User: A tyrosine sits on a helix among charged residues in my target, Arabidopsis thaliana NADPH-dependent diflavin oxidoreductase 1 (ATR3).

Target: KPDCFLKMTRNEVLTKAESTKDVRHFEFQFVSSTIEYEVGDVVELLPSQNSSVVDAFIERCGLDPESFITVGPRETENSSFSEEMITQIPIKLKTFVELTMDVTSASPRRYFFEIMSFYATAEHEKERLQYFASPEGRDDLYNYNQKERRSILEVLEDFPSVQIPFDWLVQLVPPLKPRAFSISSSPLAHPAAVHLTVSIVSWITPYKRTRKGLCSSWLASLAPEQEVNIPVWFHKGSLPAPSQSLP

Starting nanobody, numbered sequentially: QVQLQESGGGLVQPGGSLRLSCAASGFTFEDYAMSWVRQAPGEGREWVSSISYSGGSTYYADSVKGRFTIARDNVKNTLYLLMDSLKSDDTAVYYCAKEGDYWYESSGFDSWGQGTQVTVSS

Folding the sequences together gives this model.
């Protein structure tokens, strides 16, 4: 459950037009209730996933976005299942995917490829997935999946004969996680406001694919004063272990 | 408990060479890809190099390509970084990092060593 909601009131590009970097100044206002914070505290924001990509995932998996589901706890240790995926009342499948399953940005675990091999019906796909799951194929899996930063949807599209039951997808798809940012505003100077300075994350993979960070690019796409309520959590002090640049 | 212990840093002249090592314990080393990450004074952490599970694929940041070589020994559970043609801007604390099971855009490193200082100065 989020601490509160924010809405964006300003989106300003800070970098010069000729720069290869894209750095933005964002301003947010609290929507209903406010949270006391100090300079240097951290806010986590839950990003919104592109609805058309979520729709494509649901269609690719042969699922009904309007169906109602209930997700309970699992006892297996081989899943990326998180407590945020547990539902206490029935929820629309599309809403569950949008809020809890990272289908747009995170790469799947190695175990995902093993499970795919059991559900592949095309022999050449099954053989390739078995290879990826084997000790002999692990380096090639690393190159294919992690270094190219393939998403769950991209992997599934590369293996069209694979049809994984939803119960497995909930266990195996990385959970959608909030992203953390250092707060750049002082509540003394800007009461009831949160300011962030954000580098829009982008990189080129070894096969020359352009990848963008889910949260930073989503924030960059928002227009100020939109009626988008962003769920947020506040934390004291500096960010956890710093994020790093990847190729 | 995962433990990563870097060694081999030190003071070296520009153009010199160093070999960093990272002793790994507390996990099945060969089951994880490994990376080197560095941090210069007053700066954020910068990814340097990555190596696949068996060492068959290696990746390097543009700033170090052709000068650094990453390697691993899965029998000794040790990660290496061979650094040649060192420059003053290679001065940093170098960290051994264990990659996790899956990848978010901010990186999937789940464990870090304490780091070893490399100083390149005349």
């Amino acid at each position: 459950k989020p601490d509160c909601f924010l809405k964006m009131t300003r989106n300003e590009v800070l970098t010069k037009a000729e720069s290869t970097k894209d750095v933005r100044h964002f301003e947010f206002q609290f929507v209903s209730s406010t949270i006391e914070y100090e300079v240097g505290d951290v806010v986590e924001l839950l990003p919104s996933q592109n609805s058309s990509v979520v729709d494509a995932f649901i269609e690719r998996c042969g699922l009904d976005p309007e169906s109602f589901i209930t997700v309970g706890p699992r006892e297996t240790e081989n899943s990326s299942f998180s407590e945020e995926m547990i539902t206490q009342i029935p929820i629309k499948l599309k809403t569950f995917v949008e809020l809890t399953m990272d289908v747009t940005s995170a790469s799947p675990r190695r175990y995902f490829f093993e499970i795919m091999s059991f559900y592949a019906t095309a022999e050449h796909e099954k053989e390739r997935l078995q290879y990826f799951a084997s000790p002999e194929g692990r380096d090639d899996l690393y190159n294919y999946n992690q270094k190219e930063r393939r998403s769950i949807l991209e992997v599934l599209e590369d293996f069209p004969s694979v049809q994984i039951p939803f119960d497995w997808l909930v266990q195996l798809v990385p959970p959608l996680k909030p992203r953390a940012f250092s707060i750049s505003s002082s509540p003394l100077a800007h009461p009831a406001a949160v300011h962030l300075t954000v580098s829009i994350v982008s990189w080129i993979t070894p096969y020359k694919r352009t990848r963008k960070g889910l949260c930073s690019s989503w924030l960059a796409s928002l227009a100020p004063e939109q009626e988008v309520n962003i769920p947020v959590w506040f934390h004291k002090g500096s960010l956890p272990a710093p994020s790093q640049s990847l190729p | 408990q995962v433990q990563l212990q870097e060694s081999g840093g030190g003071l070296v002249q520009p153009g010199g060479s160093l070999r960093l090592s990272c002793a790994a314990s507390g996990f099945t080393f060969e089951d994880y890809a490994m990376s080197w990450v560095r941090q210069a004074p007053g700066e954020g952490r910068e990814w340097v190099s990555s190596i696949s599970y068996s060492g068959g694929s290696t990746y390097y940041a543009d700033s170090v390509k052709g000068r650094f070589t990453i390697a691993r020994d899965n029998v000794k559970n040790t990660l290496y970084l061979l650094m040649d043609s060192l420059k003053s801007d290679d001065t940093a604390v170098y960290y051994c990092a264990k990659e996790g099971d899956y990848w978010y855009e901010s990186s999937g490193f789940d464990s870090w060593g304490q780091g070893t200082q490399v100083t390149v100065s005349s």

Expert: Every structure and binding effect here is a model's prediction, not an experimental measurement.

User: Do E30Y, D31F and F109I damage the interface?

Expert: Yes, predicted binding suffers greatly. The candidate has no reliable placement. Losing D31's salt bridge to target R138 may contribute, but the substitutions cannot be separated.

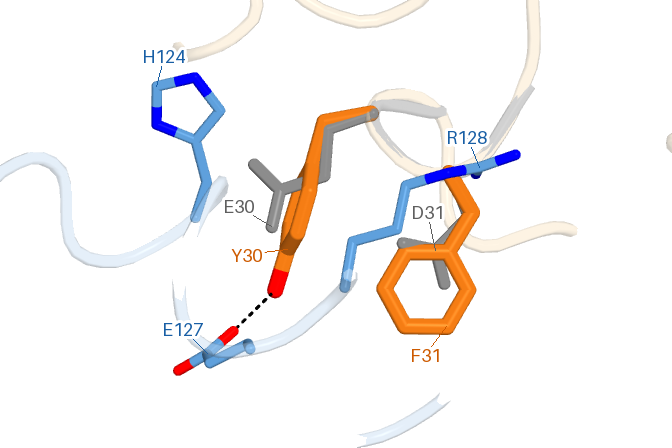
D31F and E30Y near target H124, E127 and R128, old binder overlaid on the new pose, with old side chains gray, new ones orange and target residues blue. Here and below, any dashes link polar atoms that lie close in one sampled model; a bond that most other predictions lack is treated as absent in the text.

User: Does the D31E, Y32W, S106T candidate gain or lose affinity?

Expert: Neither; predicted affinity is about unchanged. The binder shifts, and in CDR1, W32 rests against target R109, perhaps offsetting position 31's lost salt bridge. T106 makes no lasting contact.

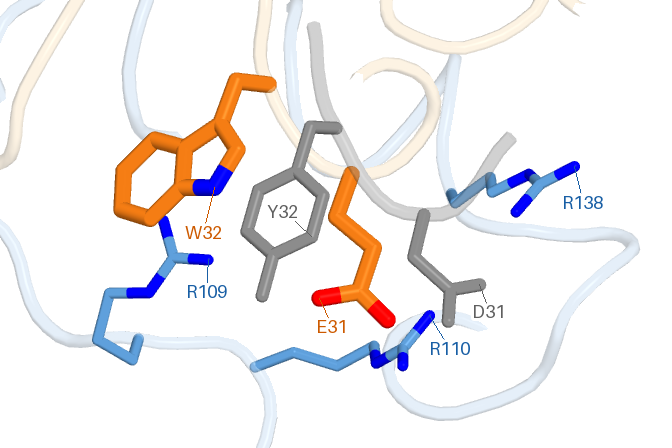
D31E and Y32W with target R109, R110 and R138.

User: Do S50E, Y104D and S111Y tend to improve or spoil binding?

Expert: They tend to improve predicted binding slightly, and all carry forward. In a shifted pose, E50 in CDR2 hydrogen-bonds to that tyrosine, target Y142, and pairs with target K147; serine only grazed them. In CDR3, D104 trades tyrosine's packing for a salt bridge to target R179, while Y111 stays clear. Matching the target's positive charges plausibly helps.

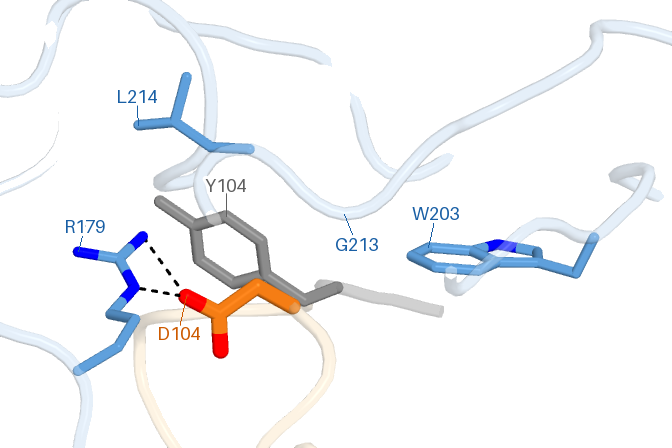
Y104D with target R179, W203, G213 and L214, old binder overlaid.

User: Would E50D with G100D hurt the binder's grip?

Expert: No, the modelled grip improves slightly, so both stay. The shorter D50 keeps its bonds to target Y142 and K147, and D100 only brushes target Q146. Binder S57 gains a hydrogen bond to target N143, but neither substitution can take sole credit.

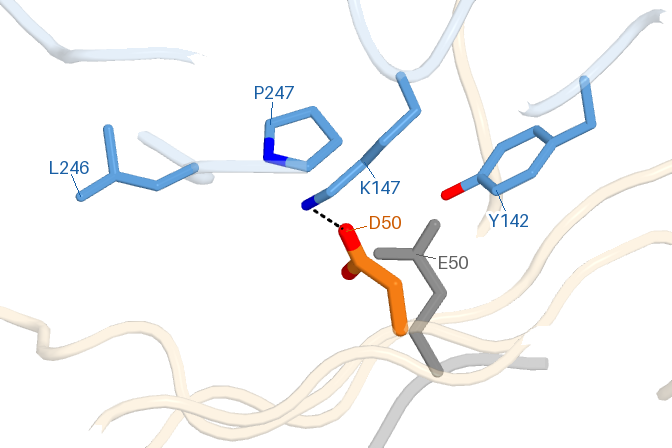
E50D with target Y142, K147, L246 and P247.

User: Claim: S57R with G108D beats the best design so far. Agree or disagree?

Expert: Disagree; it is predicted to bind worse. R57 forms a salt bridge with target D140 but gives up serine's hydrogen bond to target N143. D108 hardly reaches target P240. A new charge pair evidently guarantees nothing.

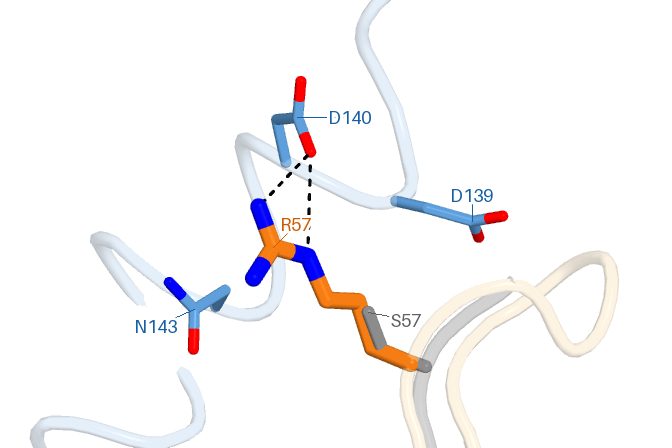
S57R with target D139, D140 and N143.

User: Do S35H, D100G and S107Y damage the interface?

Expert: Yes, predicted binding suffers slightly. H35 meets target P247, Y107 hydrogen-bonds to target E44 and P178, and G100 stays marginal. However, binder Y59 loses its packing against target Y142, and W103 its backbone bond to target S105, which may outweigh the gains.

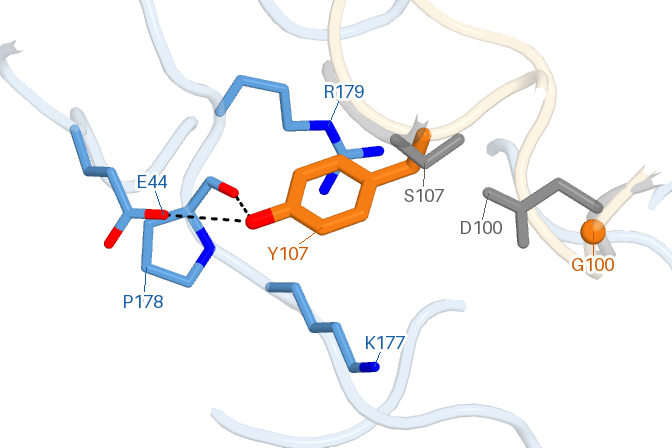
S107Y and D100G with target E44, K177, P178 and R179.

User: Tell me whether D50F gains or loses affinity.

Expert: It loses a great deal of predicted affinity. Phenylalanine lies against target Y142 and P247 but cannot replace the hydrogen bond to Y142 or the salt bridge to target K147. This spot seems to suit a polar partner better than a hydrophobic ring.

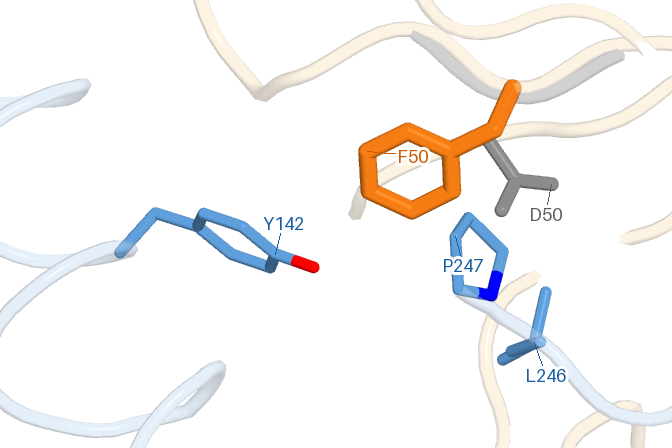
D50F with target Y142, L246 and P247, old binder overlaid.

User: Does E105S tend to improve or spoil binding?

Expert: It tends to spoil predicted binding slightly. Glutamate reaches from CDR3 to hydrogen-bond with the backbone of target C215 and S216. Serine, probably too short for that, settles against target Q244 and S245.

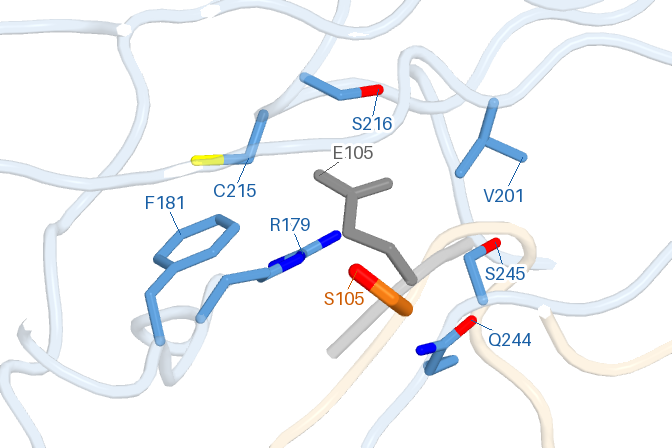
E105S with target R179, C215, S216, Q244 and S245.

User: Would S35H with S106P hurt the grip?

Expert: No, a slight improvement is expected, and both are kept. H35 skims target Y142, and P106 skims target R179 and A180. Binder D50 gains packing against target K147. Proline may stiffen CDR3, though such light contacts leave the cause open.

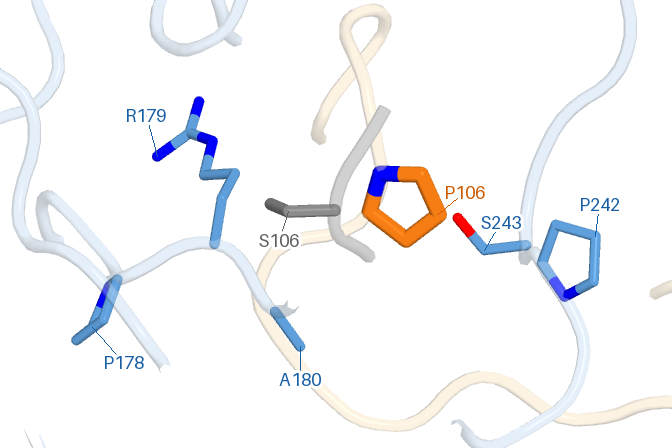
S106P with target R179, A180, P242 and S243.

User: Claim: D101N binds better than the best design so far. Agree or disagree?

Expert: Disagree; it is predicted to be about equal, so D101 stays. Asparagine keeps the backbone pairing with target S107 and replaces the salt bridge to target R109 with a hydrogen bond. The charge appears dispensable here.

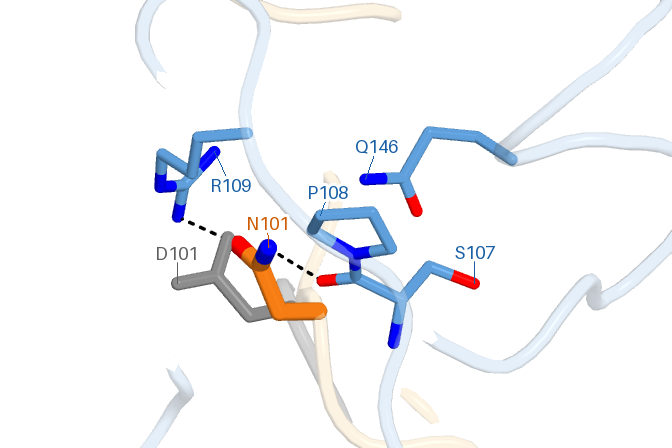
D101N with target S107, P108, R109 and Q146.

User: Does combining S57R with D101N damage the interface?

Expert: Yes, predicted binding suffers. R57 again exchanges the hydrogen bond to target N143 for a salt bridge with target D140, while N101 keeps its backbone pairing. Since D101N alone is neutral, arginine is the likely cause, perhaps fitting poorly against this helix.

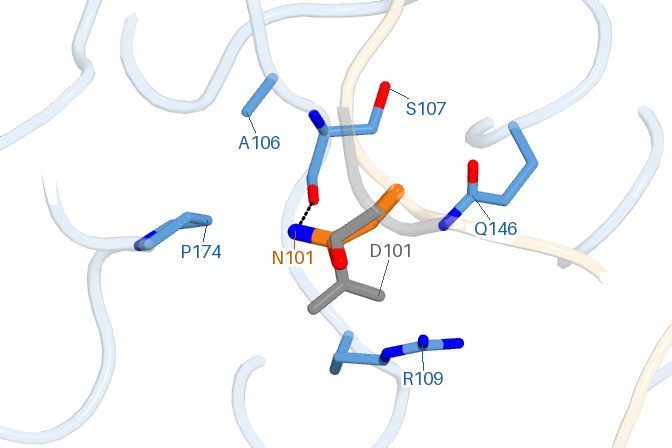
D101N with target A106, S107, R109, Q146 and P174.

User: Does the S54Y, D100G, Y111S candidate gain or lose affinity?

Expert: Neither; computed affinity is about level, so none is kept. Y54 retains the backbone bond to target D139 and adds contacts with target P135 and R138. S111 reaches target S243, and G100 changes little. Binder Y102 and W103 lose some packing, possibly cancelling the additions.

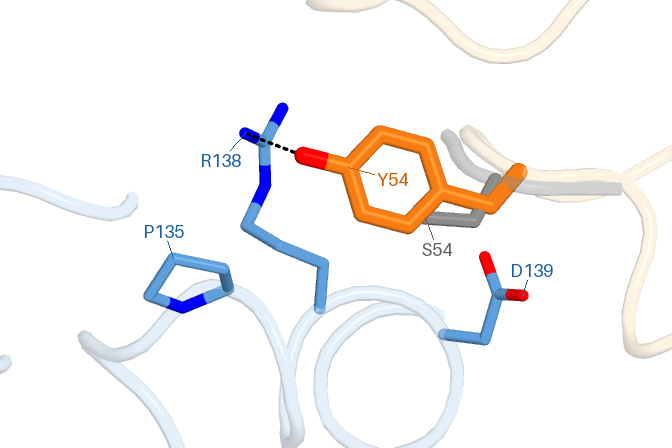
S54Y with target P135, R138 and D139.

User: Does the binder's S107Y alone improve or spoil binding?

Expert: It seems to do neither in the predictions, and serine stays. Neither side chain holds a lasting contact here, so the bonds Y107 makes in the earlier candidate apparently depend on context.

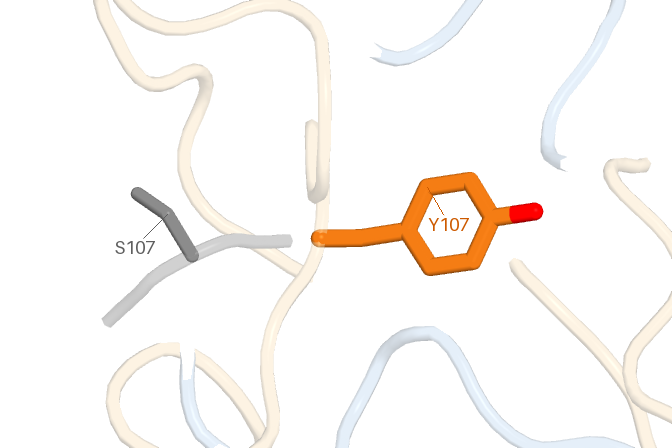
S107Y, old binder overlaid, with no target residue close enough to draw.

User: Would Y111S alone hurt the grip?

Expert: No, predicted binding holds steady, and Y111 remains. Neither residue engages the target consistently, suggesting that the earlier gain accompanying S111Y comes from S50E, Y104D or both.

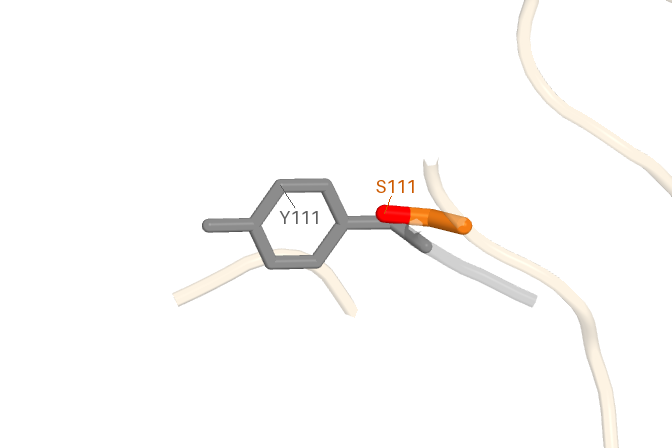
Y111S, with no target residue close enough to draw.

User: Claim: W103H beats the best design so far. Agree or disagree?

Expert: Agree, it is predicted to bind better, and it carries forward. Tryptophan spreads across target T104 through S107, R149, W203 and R211. Histidine keeps the hydrogen bond to target S107 and nestles against target Q146, R149 and W203. Binder D101 gains a hydrogen bond to target Q146, and Y102 meets target R179, so the smaller, polar ring may let CDR3 seat better.

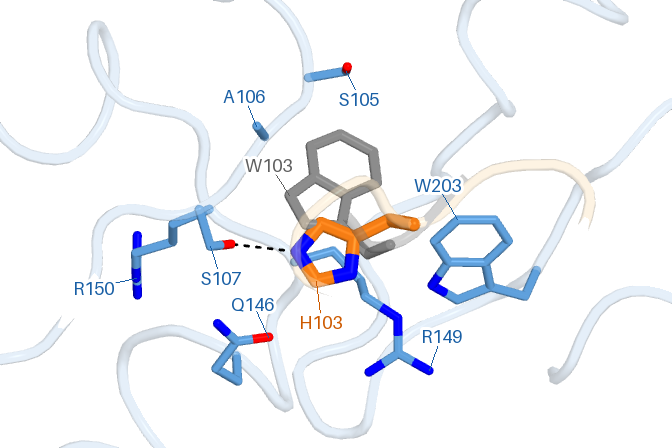
W103H with target S107, Q146, R149 and W203.

User: Do D50Y and G55K damage the interface?

Expert: Yes, predicted binding suffers greatly, and no dependable pose emerges. D50's bonds to target Y142 and K147 are the likely loss, echoing D50F, although replacing the glycine beside target D139 could also matter.

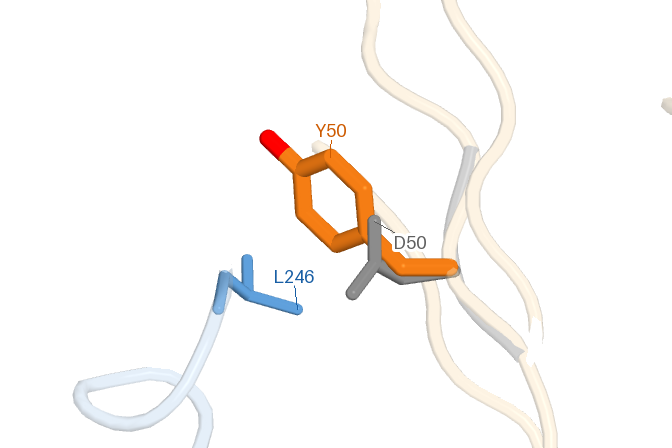
D50Y with target L246, old binder overlaid.

User: Which design is best overall?

Expert: The one carrying S35H, S50D, G100D, W103H, Y104D, S106P and S111Y. It is predicted to bind far better than the start, with a confidently modelled interface.

Its sequence: QVQLQESGGGLVQPGGSLRLSCAASGFTFEDYAMHWVRQAPGEGREWVSDISYSGGSTYYADSVKGRFTIARDNVKNTLYLLMDSLKSDDTAVYYCAKEDDYHDEPSGFDYWGQGTQVTVSS

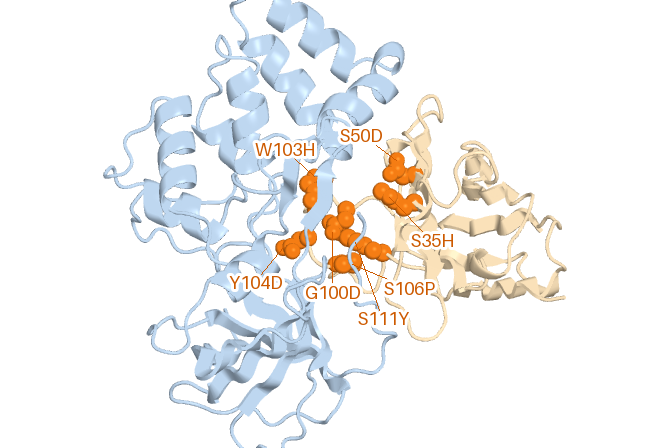
The whole final complex, target pale blue and binder pale orange, with side chains that differ from the start as orange spheres.

User: What does this target want from a binder?

Expert: The predictions favor a CDR2 fitted to the helix around target Y142. That means a short acid at binder position 50 for target Y142 and K147, serines at 52 and 57 for target D139 and N143, and packing from binder Y53 and Y59. In CDR1, D31 pairs with target R138. The roles of 52, 53 and 59 rest on contacts alone.

In CDR3, they favor aspartate or asparagine at 101 beside target S107 and R109, histidine over tryptophan at 103, and glutamate slightly over serine at 105. Binder Y102 supplies aromatic packing. An acid at 104 facing target R179 and proline at 106 also fit, though neither is tested alone.

They disfavor aromatic rings at 50, arginine at 57, and the combination of E30Y, D31F and F109I. Well-placed polar groups appear to serve this site better than added bulk.